# Mutating a nanobody against a Rogerhendrixvirus minor tail protein

The target is a minor tail protein from an unclassified Rogerhendrixvirus, possibly just one domain of it. The binder is a 114-residue nanobody. All structures and binding changes here come from computation, and none has been observed experimentally.

Target sequence: MNGAAPAAYQKLPVVVHAVQWQGDNLEVVQQFVGIMTNMDGDASTVRFEPPGAVDDEGEVIWDDGLAHLWVEANLAWLPIELGEWILKDRLGFYPCKDEMFQTTYREADL

Starting design: QVQLQESGGGLVQAGGSLRLSCAASGSISSSDIVGWYRQAPGKQREFVAISLDEITNYAGSVKGRFTISRDNAKNTVYLQMNSLEPEDTAVYYCNVIIKNEIYWGQGTQVTVSA

Backbone model:
């Protein structure tokens, strides 16, 4: 046998969970992103801040008028526009613009 | 509209155990978020436990003592509370998030005596 010849393979389907930031669903989004914490299990590690979040002195932290999501893969807070999706896979949470989401994902048959 | 009804609260001595149940009037699937929160008198409601699919997470103060679980066939969420301490005294609320809508129960009182 000449070793394995090239063959076609198809990846198994991947299912992710997602919530759309709608401006009025902060509690839903915050509970969604709170499903994962570090090994210390501290639920106070909020990973999503609404527009107008303020620091200890009452000053707005980000002046762009947007919500922000902590994205572990980037080690950064990323701005989240109204209508943007927050996706979760086994590696963590990440944003996806609505246009990309609508063309890339569909509701899973689970 | 989904309605949630908690039960299983009560008075227990420190070190004891309780199992809370939360019955939902509608279907709960593994892709719906379920959770438990608690509120002691004069304090803000605080996170206790949350579950999505196979993933669970807990507040640090209850990790190792409390276990969230669910039986989707019965549309019921559970919280097993072991090694209870007086600071666990609170009204416990369950919630579920279904299709971007959040539903809360009315709460059940847990009182842990020294």
């Amino acid at each position: 046998m000449n070793g394995a010849a090239p063959a076609a393979y198809q990846k198994l389907p991947v299912v992710v969970h997602a919530v759309q930031w709608q401006g009025d669903n902060l509690e839903v989004v915050q509970q969604f992103v709170g499903i994962m914490t570090n090994m210390d299990g501290d639920a106070s590690t909020v990973r999503f801040e609404p527009p107008g979040a303020v620091d200890d002195e009452g000053e707005v932290i980000w002046d762009d008028g947007l919500a922000h999501l902590w994205v572990e893969a980037n080690l950064a807070w990323l701005p989240i526009e109204l209508g943007e999706w927050i996706l979760k896979d086994r590696l963590g949470f990440y944003p996806c613009k609505d246009e990309m989401f609508q063309t890339t994902y569909r509701e899973a048959d689970l | 509209q989904v309605q949630l009804q908690e039960s299983g609260g009560g008075l227990v001595q420190a070190g004891g155990s309780l199992r809370l149940s939360c019955a939902a009037s509608g279907s709960i699937s593994s892709s719906d978020i379920v959770g438990w929160y608690r509120q002691a008198p004069g304090k803000q409601r605080e996170f206790v436990a949350i579950s999505l699919d196979e993933i669970t997470n807990y507040a640090g103060s209850v990790k190792g003592r409390f276990t969230i679980s669910r039986d989707n066939a019965k549309n019921t969420v559970y919280l097993q509370m072991n090694s209870l301490e007086p600071e666990d005294t609170a009204v416990y609320y369950c919630n579920v998030i279904i299709k971007n809508e959040i539903y809360w129960g009315q709460g059940t009182q847990v009182t842990v005596s020294a």

Residues are numbered sequentially along each chain, without an antibody numbering scheme.

The starting design sits across a target helix bearing E27, V28, Q31, F32 and G34. From the nanobody framework, Y37 hydrogen-bonds to target Q31 and R45 forms a salt bridge with E27. In CDR1, I33 rests on target F32. CDR2 lays I50, L52 and I55 against target I35 and nearby residues, while N57 bonds to the backbone of G34. In CDR3, N95 bonds to target Q31, I97 and I102 cover V28, and N100 reaches Q22 and N25.

Each candidate is made from the working design, the best so far, and compared with it.

## 1. I50L and D53N

With I50L and D53N together in CDR2, predicted affinity falls sharply. Binder I50 lies against target Q31 and I35, whereas D53 only grazes H17. The candidate has no reliable pose, so either leucine's different branching or the lost negative charge could be responsible.

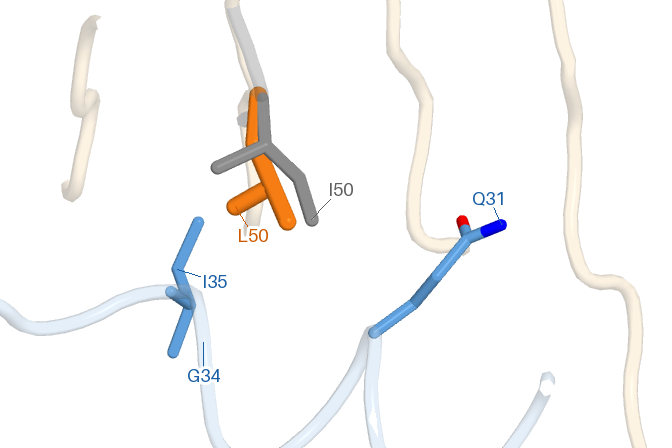
I50L is overlaid on the earlier pose near target Q31, G34 and I35, with the old side chain gray, the new one orange and target residues blue. In every panel, a dashed line is a polar contact in that particular model; the text follows the consensus of the predictions, so the two can differ.

## 2. I33L and I55L

Combining I33L in CDR1 with I55L in CDR2 reduces predicted binding. In the working design, I33 meets target F32, and I55 meets I35 and K88. Leucine keeps the size and hydrophobicity, which suggests that shape matters at one or both sites, but no dependable pose shows where.

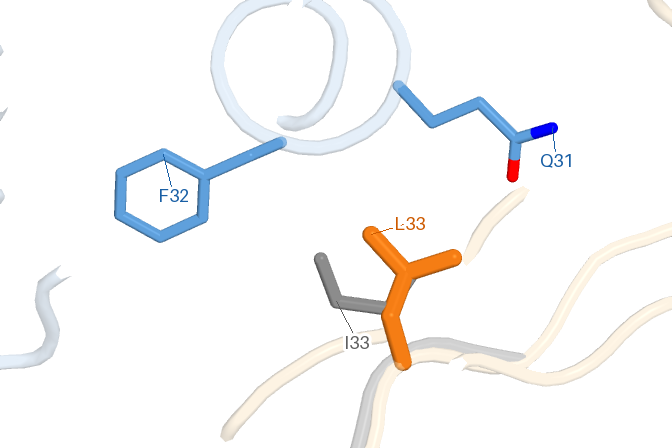
I33L is laid onto the earlier pose beside target Q31 and F32.

## 3. L52D and T56I

The CDR2 pair L52D and T56I is expected to give a much weaker binder, and its placement is uncertain. Binder L52 nestles among target H17, F32 and I35, while T56 has no lasting contact. Burying a charge in that largely nonpolar patch is probably costly, though T56I may also contribute.

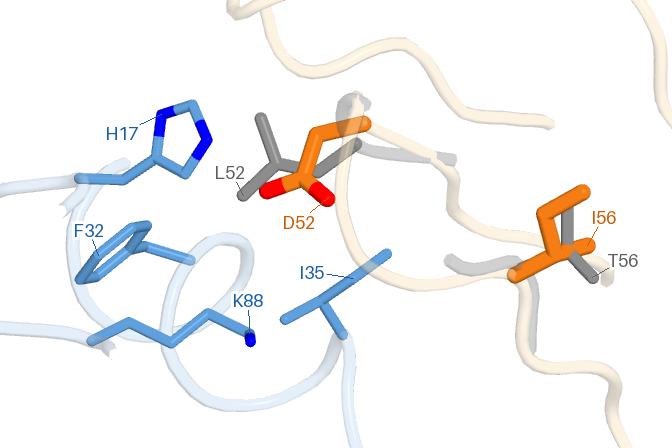
L52D and T56I are overlaid on the earlier pose with target H17, F32, I35 and K88.

## 4. L52N and Y58S

Predicted affinity is far lower with L52N and Y58S, and no convincing pose emerges. Asparagine is neutral but still polar, a likely poor substitute for leucine against target F32 and I35. Binder Y58 makes no consistent target contact, but its replacement cannot be ruled out as a cause.

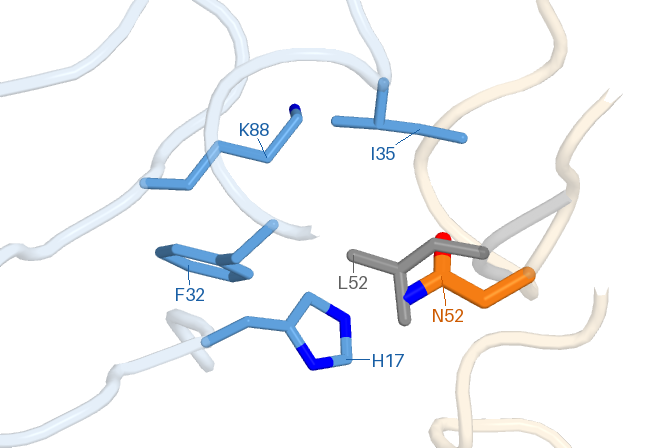
L52N is laid onto the earlier pose among target H17, F32, I35 and K88.

## 5. I33V and A59P

The candidate carrying I33V and A59P is inferior by the score. Valine shortens the binder side chain that reaches target F32, and proline constrains the backbone where A59 brushes target G41. Either could matter, and the pose is too uncertain to separate them.

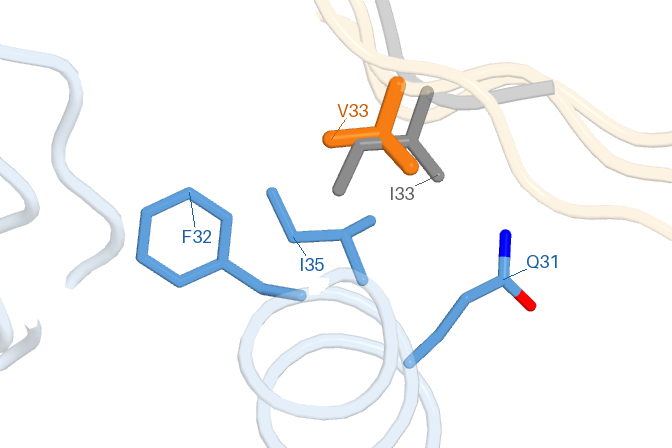
I33V is shown with target Q31, F32 and I35.

## 6. N100R

N100R, in CDR3, greatly reduces predicted binding. The original asparagine hydrogen-bonds to target Q22 and N25 and lies against N25. Arginine yields no trustworthy pose; its long, charged side chain probably cannot reproduce those close-range bonds.

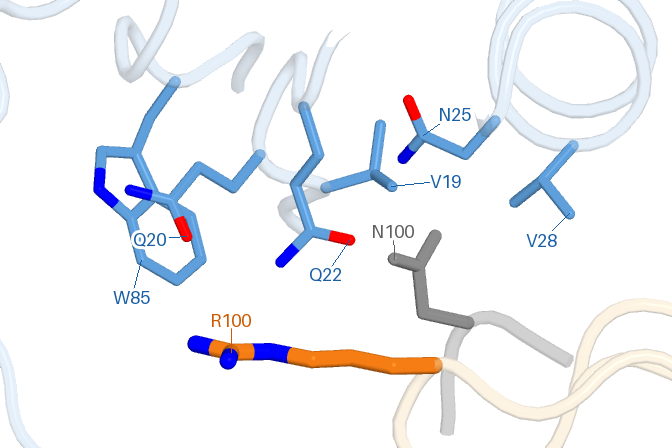
N100R is shown near target V19, Q20, Q22, N25, V28 and W85.

## 7. L52I

L52I alone brings a steep drop in predicted affinity, leaving the nanobody without a well-defined placement. Isoleucine is as hydrophobic as leucine but branches nearer the backbone. The patch formed by target H17, F32 and I35 therefore seems to select for shape as well as nonpolar character.

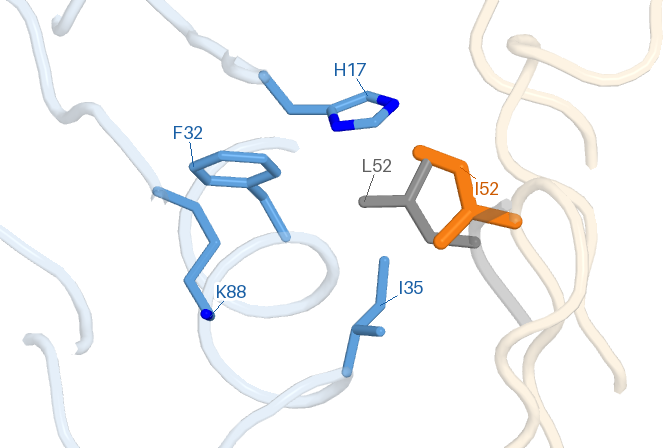
L52I is shown among target H17, F32, I35 and K88.

## 8. S31A and L52M

With S31A and L52M, predicted binding is reduced. Alanine removes a CDR1 hydroxyl that just reaches target H17, and methionine offers an unbranched chain to H17, F32 and I35. The pose is unresolved and the mutations are not separated, but the result fits a preference for leucine at binder position 52.

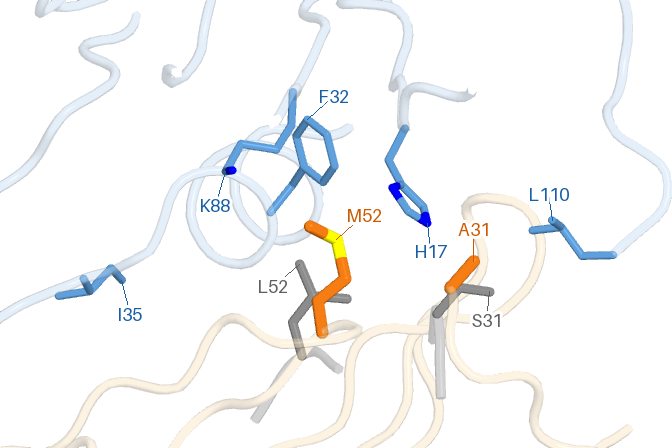
L52M and S31A are shown with target H17, F32, I35, K88 and L110.

## 9. I55D

With I55D in CDR2, predicted affinity rises. Isoleucine only rests against target I35 and K88; aspartate keeps the I35 contact and forms a salt bridge with K88. Binder S31 also gains a hydrogen bond to target H17. Pairing with the lysine's charge plausibly serves better than hydrophobic contact alone. I55D enters the working design.

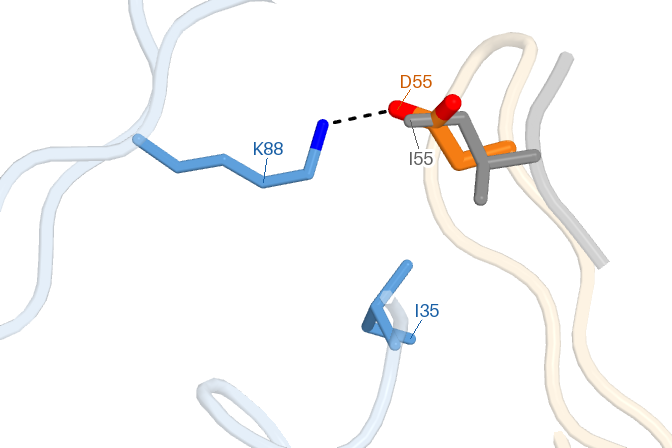
I55D is shown beside target I35 and K88.

## 10. S31N and I50T

S31N and I50T together improve predicted binding. In CDR1, N31 retains serine's hydrogen bond to target H17 and also lies against that residue. In CDR2, T50 trades isoleucine's nonpolar contacts with target Q31 and I35 for a hydrogen bond to Q31.

The pose shifts, bringing binder I33 against target Q31, F47 against I35 and N57 against G34. Both new side chains suit their polar partners, but neither can be credited alone. Both are carried forward.

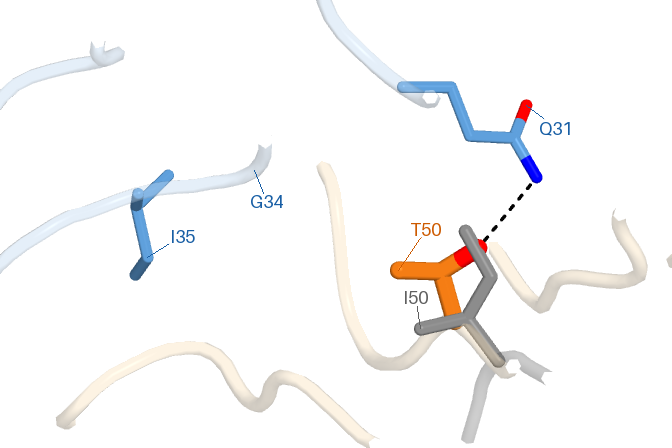
I50T is shown near target Q31, G34 and I35.

## 11. N57P

N57P, in CDR2, is far inferior by the score. At this stage binder N57 rests on target G34 and hydrogen-bonds to the backbone of I35. Proline holds no steady contact, and binder D55 stops packing against K88. The rigid ring may distort this stretch of CDR2, so the effect spreads beyond one position.

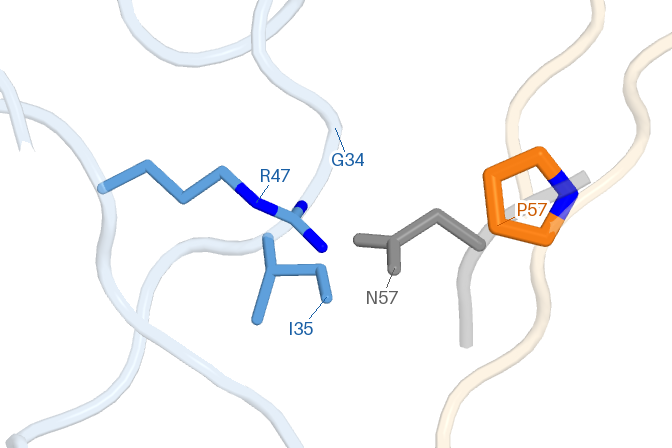
N57P is shown near target G34, I35 and R47.

## 12. N57G

N57G is expected to make a stronger binder. Glycine gives up asparagine's contact with target G34 and its bond to the I35 backbone, only skimming G34, M36 and A43. The pose shifts again: binder I33 gains target I35, and framework F47 moves from I35 to A43 and S44.

Removing the side chain probably allows the surfaces to settle together, with a flexibility that proline lacks. N57G joins the working design.

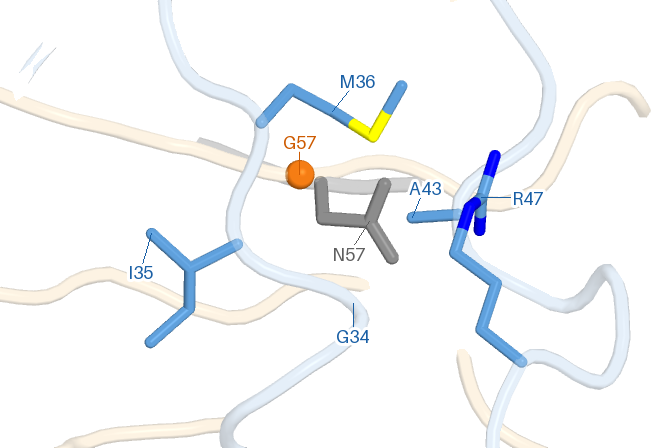
N57G is shown with target G34, I35, M36, A43 and R47.

## 13. I33V

I33V, this time alone, lowers predicted affinity. Binder I33 now spans target Q31, F32 and I35, whereas valine keeps Q31 and I35 but misses F32. Isoleucine's extra carbon appears to supply the reach needed for the aromatic ring.

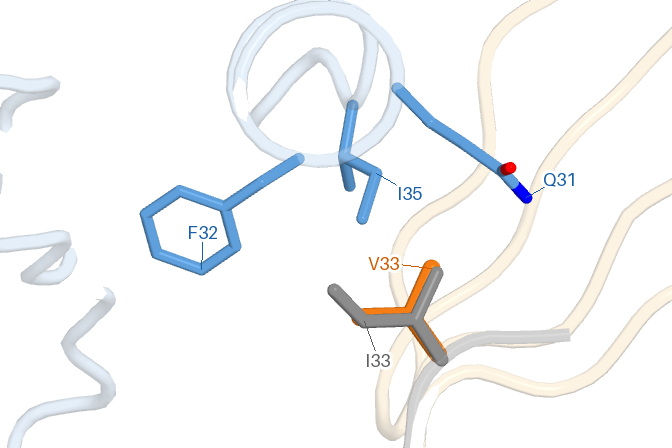
I33V is shown against target Q31, F32 and I35.

## 14. I33T

Under I33T, predicted binding is strongly reduced. Threonine retains only target Q31, losing both F32 and I35. Binder Y37 loses its hydrogen bond to Q31 and F47 leaves A43 and S44, although I102 gains contact with V28. Threonine is about valine's size, so the larger loss suggests that polarity adds to the cost of a short side chain.

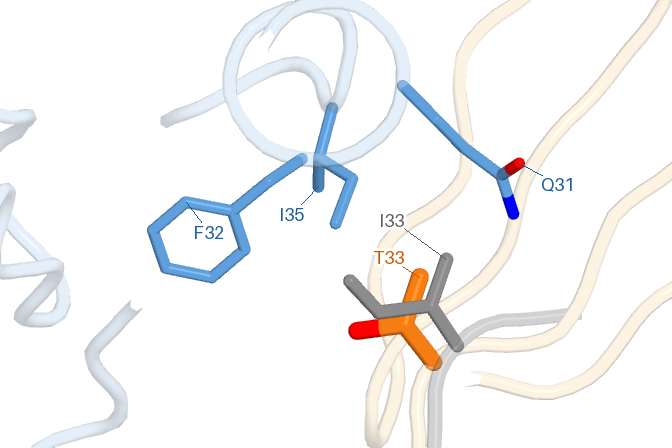
I33T is shown beside target Q31, F32 and I35.

## 15. G57E

Predicted affinity falls with G57E. Where glycine makes only glancing contact, glutamate lies against target G34 and I35 and bonds to the I35 backbone, much as asparagine did. However, binder I33 loses I35, and F47 loses A43 and S44. These are the contacts gained with glycine, suggesting that a side chain here makes local contacts at the expense of the wider fit.

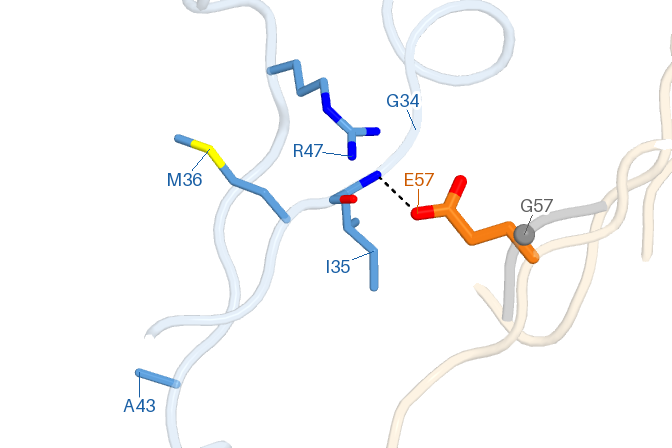
G57E is shown with target G34, I35, M36, A43 and R47.

## 16. D55L

D55L is expected to give a weaker binder. Aspartate sits against target T37 and K88 and pairs with the lysine's charge, while leucine touches only I35. Binder N31 also loses its hydrogen bond to H17. Both leucine and isoleucine fare worse than aspartate, supporting the value of a negative charge here.

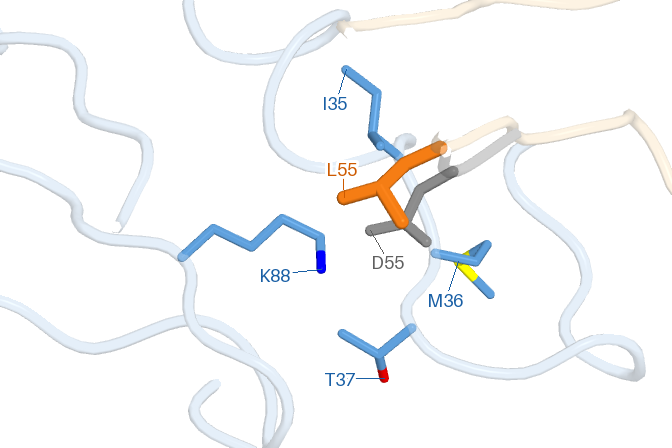
D55L is shown near target I35, M36, T37 and K88.

## 17. I102M

I102M, in CDR3, leaves predicted binding essentially unchanged. Isoleucine now only brushes target E27, V28 and Q31, and methionine sits more fully against E27 and V28. Meanwhile the backbone of binder V34 loses a hydrogen bond to target Q31, which may offset the gain. The working design keeps I102.

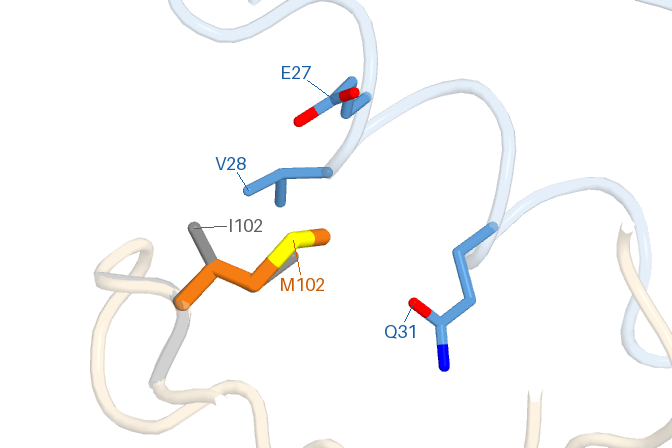
I102M is shown beside target E27, V28 and Q31.

## 18. N100Y

With N100Y, predicted affinity is much lower. Tyrosine abandons asparagine's bonds to target Q22 and N25, instead lying on V19 and bonding to the backbone of A18. Binder F47 loses S44, and K63 loses its bond to the backbone of target G41. As with arginine, a larger side chain seems unable to replace the compact amide.

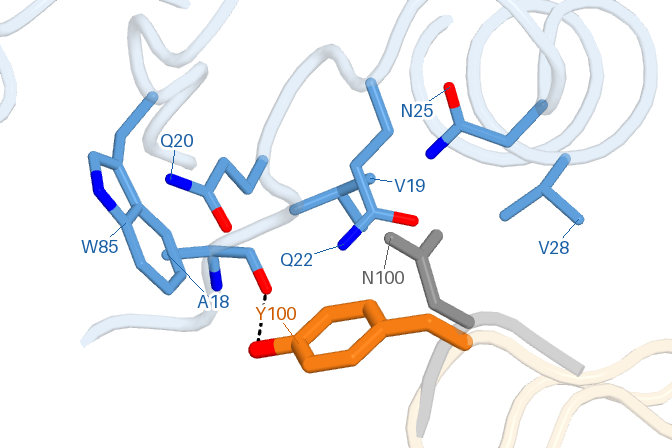
N100Y is shown with target A18, V19, Q20, Q22, N25, V28 and W85.

## The final design

The best design is candidate 12, which carries S31N, I50T, I55D and N57G. Its predicted affinity is far higher than that of the starting design, and its interface is modelled with confidence.

Final sequence: QVQLQESGGGLVQAGGSLRLSCAASGSISSNDIVGWYRQAPGKQREFVATSLDEDTGYAGSVKGRFTISRDNAKNTVYLQMNSLEPEDTAVYYCNVIIKNEIYWGQGTQVTVSA

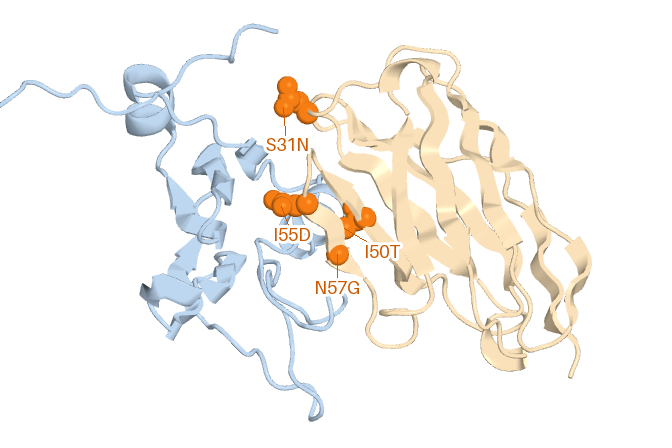
The whole final complex is shown with the target pale blue, the binder pale orange and the side chains that differ from the start as orange spheres.

## What this target wants from a binder

The predictions favor a closely fitted hydrophobic center with polar partners around it. Target F32 and I35 are best covered by binder I33 and L52. Shorter or polar residues at 33 lower predicted affinity, and every candidate replacing L52 fares worse, although only isoleucine was tried alone.

Target Q31 is a hydrogen-bonding hub, met by binder Y37, T50, N95 and the backbone of V34, with I97 covering it and V28. Around this center, the predictions favor an acidic residue at 55 facing target K88 and a compact asparagine at 100 for Q22 and N25. Binder N31, facing H17, is supported only jointly with T50. Salt bridges from binder R45 to target E27 and from K99 to E107 are also modelled, but were not tested by mutation.

At binder position 57, the predictions favor glycine. In that design F47 reaches target A43 and S44, and the backbones of binder T56 and Y58 bond to those of target M36 and A43. Position 102 accepts either isoleucine or methionine. The choices to avoid are proline or glutamate at 57, hydrophobic residues in place of D55, bulky residues at 100, and changes to the shape of I33 or L52.